# Side chains at the interface of a minibinder and a GAF domain-containing protein

The target, a GAF domain-containing protein from Alphaproteobacteria (possibly one domain of it): MTQDKFNAAIAQFDTAIAAARTGDEAFKALQALTEAVVGVKLFTFMSVDMAAELARRAYTSDPESYPVSGTKPLRYDSWFDIVHKARQYFVANTLEDISKVFPDYELIGSLGCGSVVNMPVVLGGELVGTLNMLHEEQYYTQERVELIRAYLSVPAKLAAAVALRAK

The starting design, a 71-residue minibinder: MEKFKEPSKEELIEALKKVMPEEEVESFTEEEYEKAAKKARELFSEGEEFFPEANLWMFTLLFRFFLRGLR

The two are predicted to dock like this:
Amino acid sequence: MTQDKFNAAIAQFDTAIAAARTGDEAFKALQALTEAVVGVKLFTFMSVDMAAELARRAYTSDPESYPVSGTKPLRYDSWFDIVHKARQYFVANTLEDISKVFPDYELIGSLGCGSVVNMPVVLGGELVGTLNMLHEEQYYTQERVELIRAYLSVPAKLAAAVALRAK
Amino acid sequence: MEKFKEPSKEELIEALKKVMPEEEVESFTEEEYEKAAKKARELFSEGEEFFPEANLWMFTLLFRFFLRGLR
């Protein structure tokens, strides 16, 4: 895939991220790039402090359904082993599979979502959070996950870095 | 997908001129370039893979971010 296909979205992200002074502004820029590259219905960033063993929803595209939160303890479950510990993407494409991992699957379904990609974001060898992208059932195909890896993994690192600097 | 390979300084400077005013690119010292490159490099995990055509653009974006952050 050539860069020409997404040049306008990339240029818009570049302009927006250069101007971003807060985490909110940085993740809004990343959300716009994500919508252009693959599409997304619900976009959140969960910040993680592995040393303090705390997580927080730091950014959300739908604050009414999924508000920004205070810190919560990490849960050491199978999802944690995949995403936080092994630093691998988690992908599920049915609401049924989501229900096996996410207690909030009913709310997810009520938003028209049934697929998820959770991307771990690592800065300097440290896991700093996860980018969470949700859409209708069967939306995040292997092809779309490959686009996420190719075009969103580094922009996500940059957005997280801006957010941390702004604290 | 290929493993990350850091672009040469010449490749980076050429790429930066496409996304920054040339006067600004030329205003940074060698020490500033090295500091920014180190910070950008540190954001990548060892063995991380990317599409080959995205590699230069992605690194340039991070490099510019850190380079401007020194000012």

The site is mostly helical. One target helix supplies I10, F13 and D14, and a second helical stretch supplies A150, Y151, V154, P155, K157 and L158, with strand residues V122 and L123 and loop residue R87 nearby. The binder meets this surface with helix 3, helix 4 and the loop between them.

Every structure and outcome here is computed, and none is measured. Each mutant is built from and compared with the working design, meaning the best one so far.

## Helix 4 and the surface around target D14

The first mutant is E53T. Binder E53, early in helix 4, only grazes target M1, T2 and Q3. The substitution has no predicted effect on binding and is not kept. T53 holds no lasting contact, while binder E46 picks up target V122 and G124. The glutamate probably contributes little here.

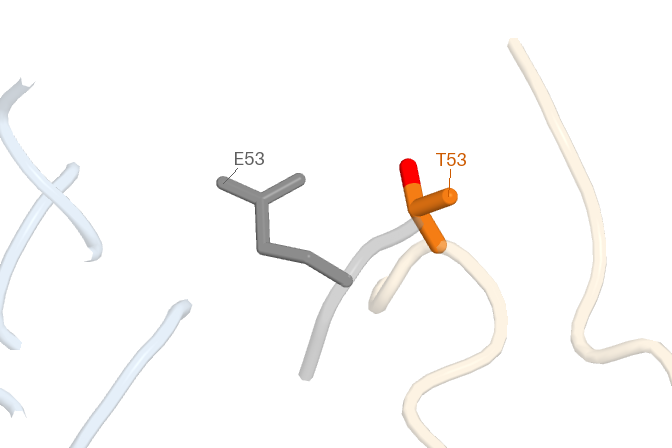
E53T, with the old binder laid onto the new pose, the old side chain gray and the new one orange; target residues, blue in close-ups, are too distant to appear. Here and below, any dashes link polar atoms that lie close in one sampled model; only those that persist from model to model count as bonds in the text.

P52A changes the neighboring proline, which has no stable contact with the target. It is a large predicted loss for binding, and P52 stays. The mutant cannot be placed on the target with confidence. Contacts do not explain this, but proline restricts the backbone and may set the turn from the loop into helix 4.

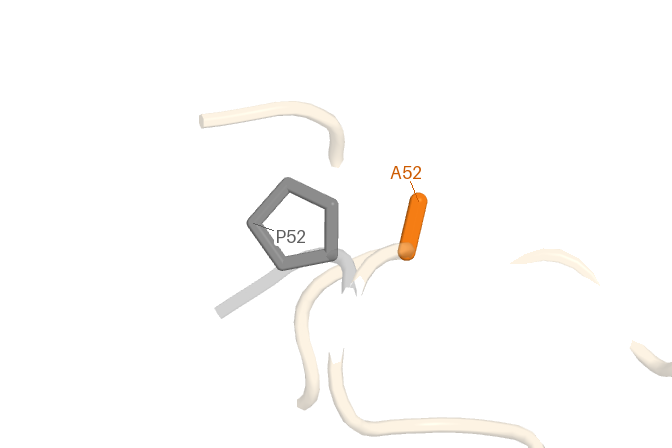
P52A, laid onto the earlier design's pose, with no target residue near enough to draw.

R64Y replaces a helix 4 arginine that forms a salt bridge with target D14 and hydrogen-bonds to its backbone. The mutant is predicted to bind far less tightly than the working design and is dropped. No reliable pose emerges. Tyrosine lacks the positive charge, so the pairing with target D14 likely helps position the helix.

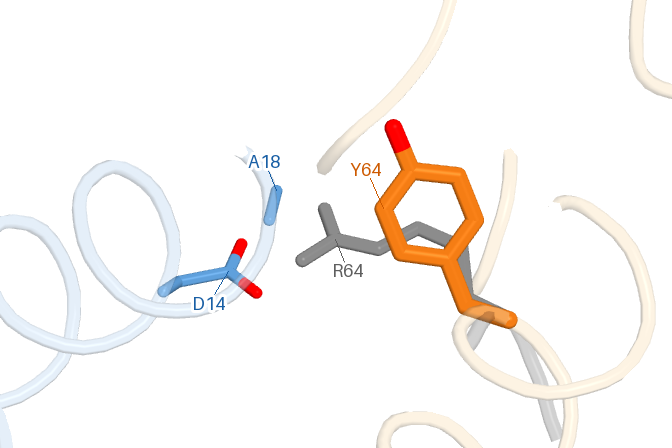
R64Y, laid onto the earlier design's pose, beside target D14 and A18.

V19Y alters a helix 1 valine that just brushes target D14. Predicted binding comes out about equivalent, so V19 remains. The tyrosine rests against target D14, and binder E53 gains contact with target Q3. A ring against a charged side chain presumably offers little reward.

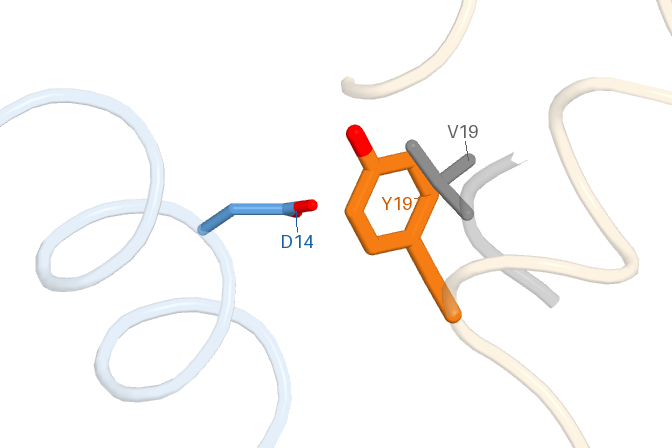
V19Y beside target D14.

## The patch around target L158

F65S replaces a helix 4 phenylalanine that lies against target L158, V162 and R165. The prediction is strongly unfavorable, and F65 stays. The mutant has no dependable bound pose. A small polar serine probably leaves uncovered the hydrophobic surface that the ring buries.

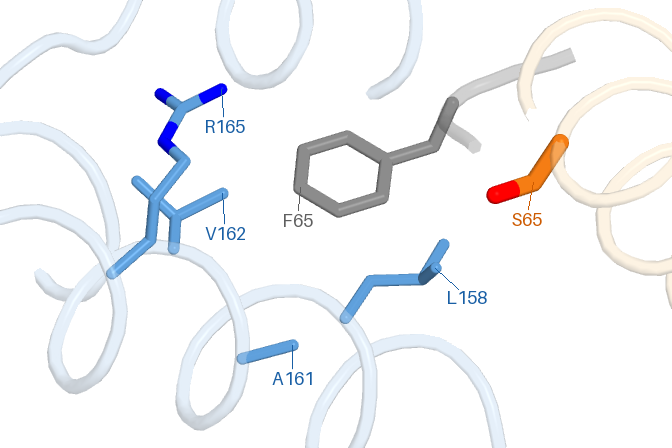
F65S with target L158, A161, V162 and R165.

L62A shortens a leucine one turn earlier, which sits against target V154 and L158. It is a large predicted gain for binding, and this mutant becomes the working design. A62 hardly reaches those two residues, and the pose shifts. Binder L43 trades its packing against target L123 for K157, binder A54 meets target A150, and binder M58 reaches target I10. The leucine may act as a wedge, whose removal lets the rest of the binder settle.

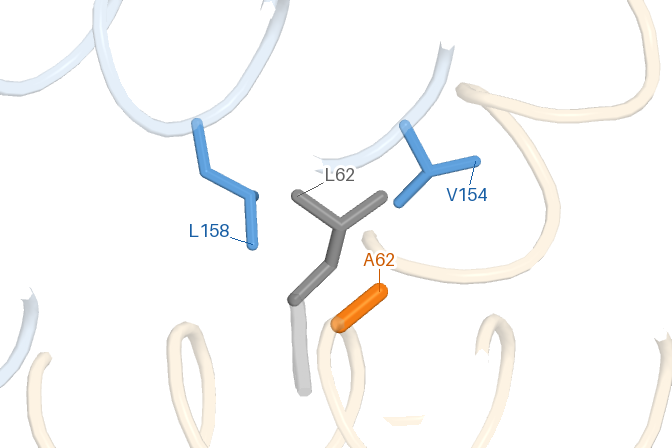
L62A with target V154 and L158.

## The rim near target E146 and K157

M1Y changes the binder's first residue, which makes no persistent contact. The mutant is predicted to bind less tightly and is set aside. Y1 both hydrogen-bonds to target E146 and leans on it, so the contacts leave the loss unexplained.

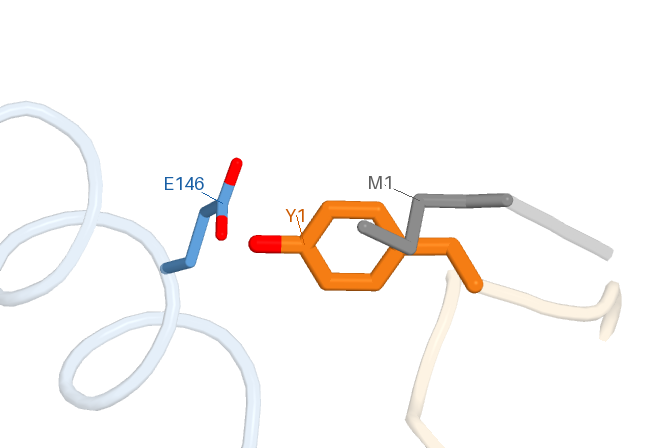
M1Y beside target E146.

E46D shortens a loop glutamate that has no steady partner on the target. Predicted binding is about level with the working design, which is unchanged. D46 forms a salt bridge with target K157. Exposed salt bridges often barely repay the cost of shedding water, which may be the case here.

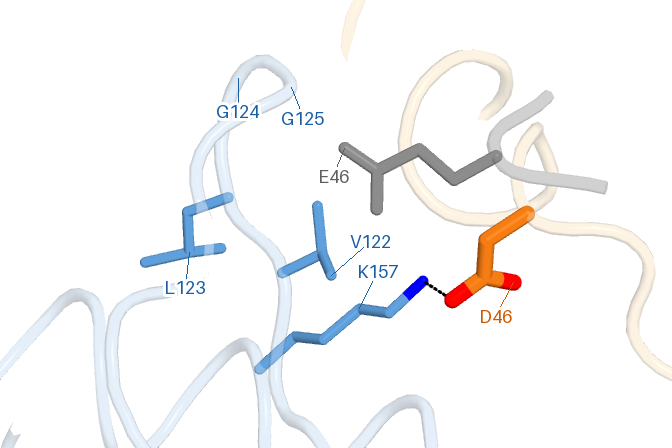
E46D with target V122, L123, G124 and K157.

E46R reverses the charge of that same unengaged glutamate. No appreciable effect on binding is predicted, and E46 stays. R46 hydrogen-bonds to the backbone of target R87 and lies against target V122. Since either charge does about equally well, this position seems to carry little weight.

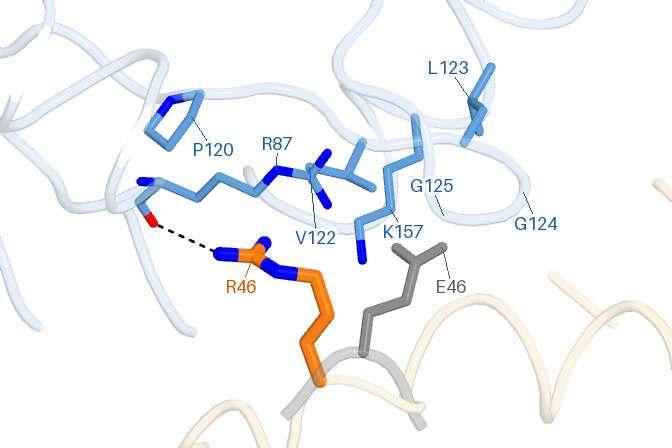
E46R with target R87, V122 and K157.

## The helical face, from target F13 to A150

L61F enlarges a helix 4 leucine nestled against target F13, D14 and L158. It is a large predicted loss for binding, so L61 is retained. F61 keeps those partners and adds target P155, but binder R68 loses its contact with target A18. The rigid ring may be too bulky for this space and push the end of the helix away.

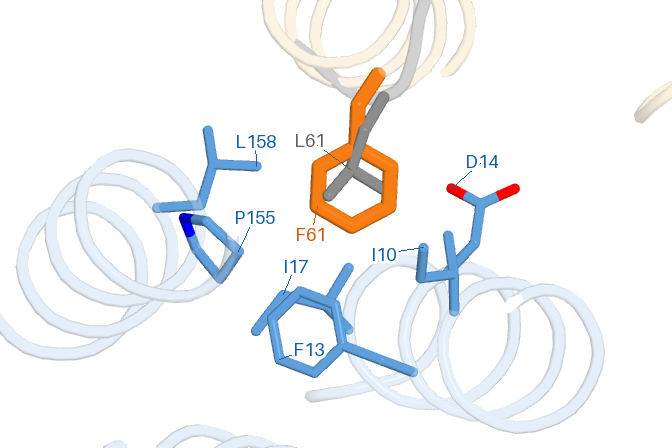
L61F among target F13, D14, P155 and L158.

F51T replaces a loop phenylalanine resting on target A150. The mutant is predicted to bind more tightly, and the substitution joins L62A in the working design. T51 only skims target Y151, while binder F50 now reaches target A150. Removing one of two adjacent rings plausibly lets the other seat better.

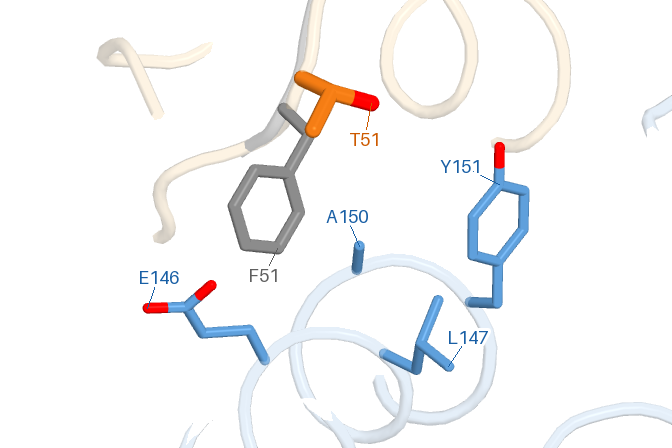
F51T with target E146, A150 and Y151.

F50D changes that other ring, now in contact with target A150 and V154. Predicted binding comes out worse, and F50 stays. D50 touches target A150 and hydrogen-bonds to its backbone, but does not reach target V154. Binder A54 loses target A150, although binder W57 and F66 gain target Q3 and L158, respectively. A carboxylate is probably a poor cover for this nonpolar patch.

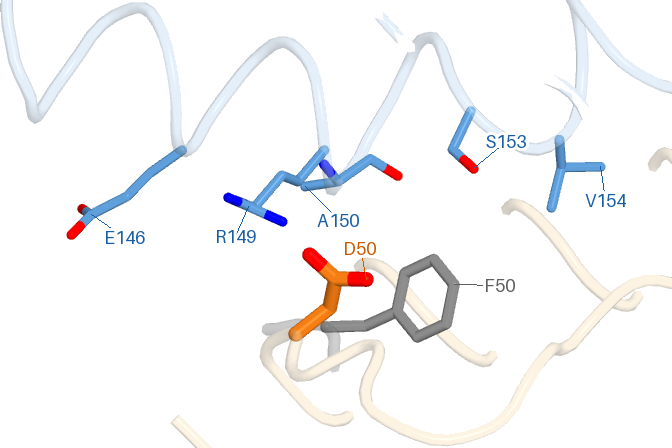
F50D with target A150, S153 and V154.

## The end of helix 4, by target A18

R68L replaces an arginine that makes a salt bridge with target D14 and touches target A18. The predicted effect is neutral, and the substitution is not kept. L68 loses the bridge and scarcely meets target A18, while binder F66 gains target L158. This bridge appears dispensable, perhaps because binder R64 pairs with the same aspartate.

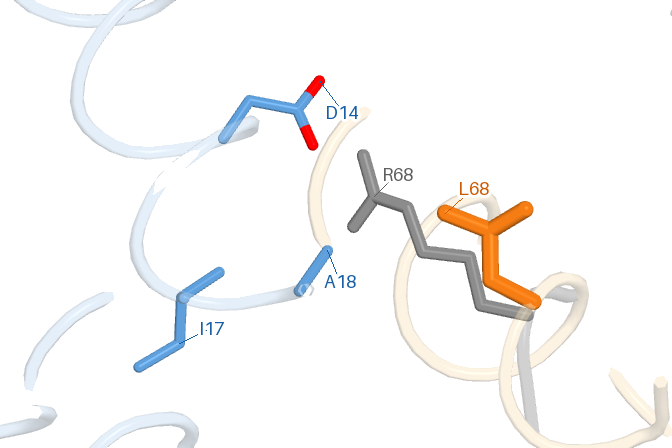
R68L with target D14, I17 and A18.

R68F puts a ring in place of the same arginine, by target D14 and A18. It is predicted to be binding-neutral, so R68 remains. F68 keeps the contact with target A18 without the salt bridge, and binder W57 loses target I10. Charged, aliphatic and aromatic side chains all fare alike, suggesting a permissive edge position.

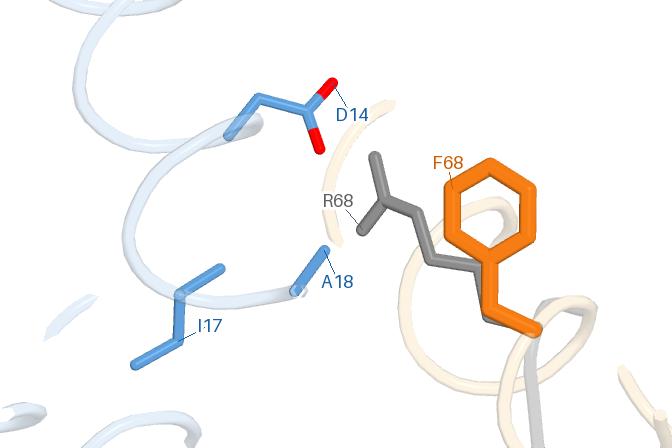
R68F with target D14, I17 and A18.

## Helices 3 and 4, from target I10 to R165

W57L replaces a helix 4 tryptophan lying against target N7 and I10. The complex is predicted to be tighter, and the substitution is carried forward with L62A and F51T. L57 spans target I10 and Y151, and binder L61 also reaches target I10. Binder A54 and R64 give up packing against target A150 and D14, respectively. The likely benefit is that a slimmer side chain fits between the target helices more easily than the broad indole.

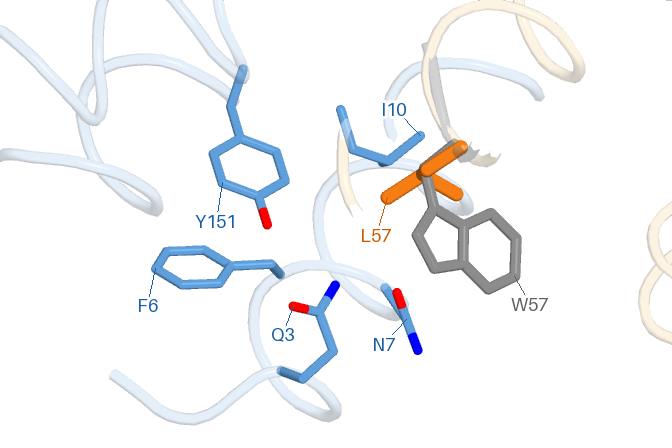
W57L with target N7, I10 and Y151.

A62M lengthens the alanine that only lightly meets target V154 and L158. Predicted binding comes out far worse, and A62 stays. M62 presses on both residues and binder F50 regains target V154, but binder E46 loses a salt bridge it now has with target R87, and binder F65 loses target R165. Both leucine and the more flexible methionine do much worse than alanine here, which points to size as the problem.

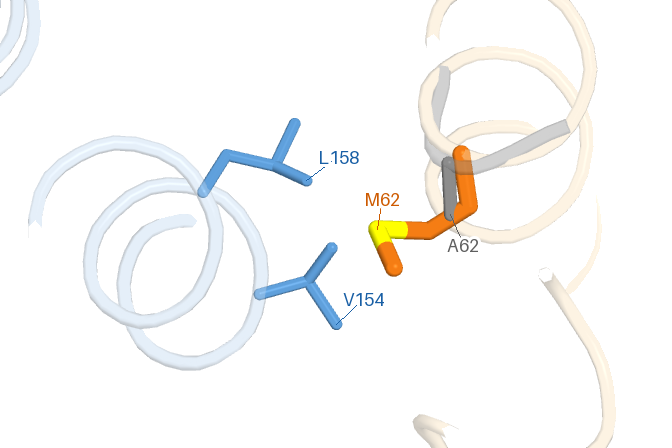
A62M with target V154 and L158.

K39R changes a helix 3 lysine with no sustained target contact. The prediction shows essentially no effect on binding, and K39 is kept. R39 comes close to target R165, another positive charge. Water may screen much of the repulsion.

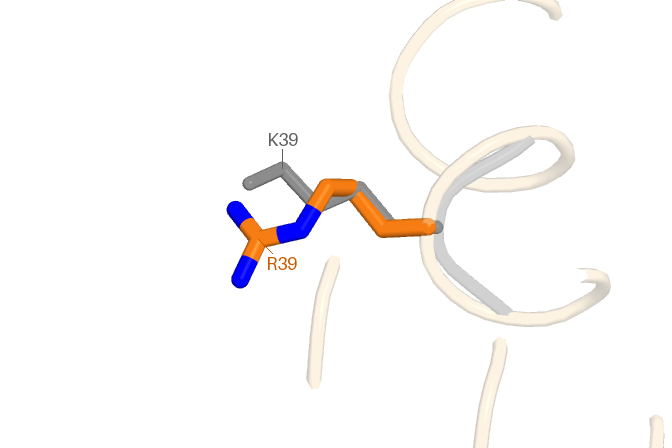
K39R, with no target residue near enough to draw.

L57R puts a charged side chain where leucine contacts target I10 and Y151. It is binding-neutral in the prediction, and L57 stays. R57 retains target I10 but not Y151. Binder A54 and F66 gain target A150 and L158, while binder L61 and F65 lose target P155 and R165, respectively. Arginine's aliphatic stem may stand in for leucine, suggesting that a slim shape matters more here than being wholly nonpolar.

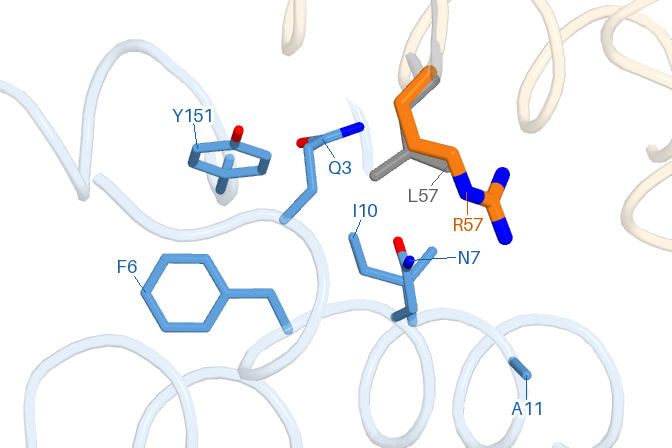
L57R with target N7, I10 and Y151.

## The whole interface

The best design overall carries F51T, W57L and L62A. It is predicted to bind far better than the starting design, and its interface is modelled with confidence.

Its sequence: MEKFKEPSKEELIEALKKVMPEEEVESFTEEEYEKAAKKARELFSEGEEFTPEANLLMFTLAFRFFLRGLR

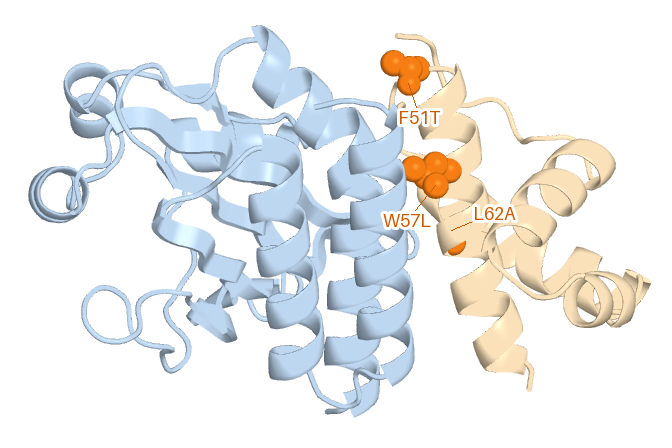
The final complex, with the target pale blue, the binder pale orange and the side chains changed by F51T, W57L and L62A as orange spheres.

The predictions favor a binder that lays a closely fitted hydrophobic helix across the target's helical face. Binder L61 sits among target I10, F13, P155 and L158, and binder F65 covers target I17, L158, A161 and V162. Binder R64 supplies a positive charge for target D14, and binder F50 a nonpolar ring for target A150. Proline is favored at binder position 52, probably for backbone shape. Binder L43, F44 and M58 add packing, and binder E48 pairs with target K157, though no mutant tests these four.

Elsewhere on the binder, the predictions favor less bulk: alanine at 62, threonine over phenylalanine at 51, and a slimmer side chain than tryptophan at 57. Positions 19, 39, 46, 53 and 68 tolerate the substitutions tried. The changes to avoid are long side chains at 62, phenylalanine at 61, aspartate at 50, serine at 65, alanine at 52, and tyrosine at 1 or 64. On this target, predicted binding seems to depend more on how the whole helix seats than on how much any one side chain touches.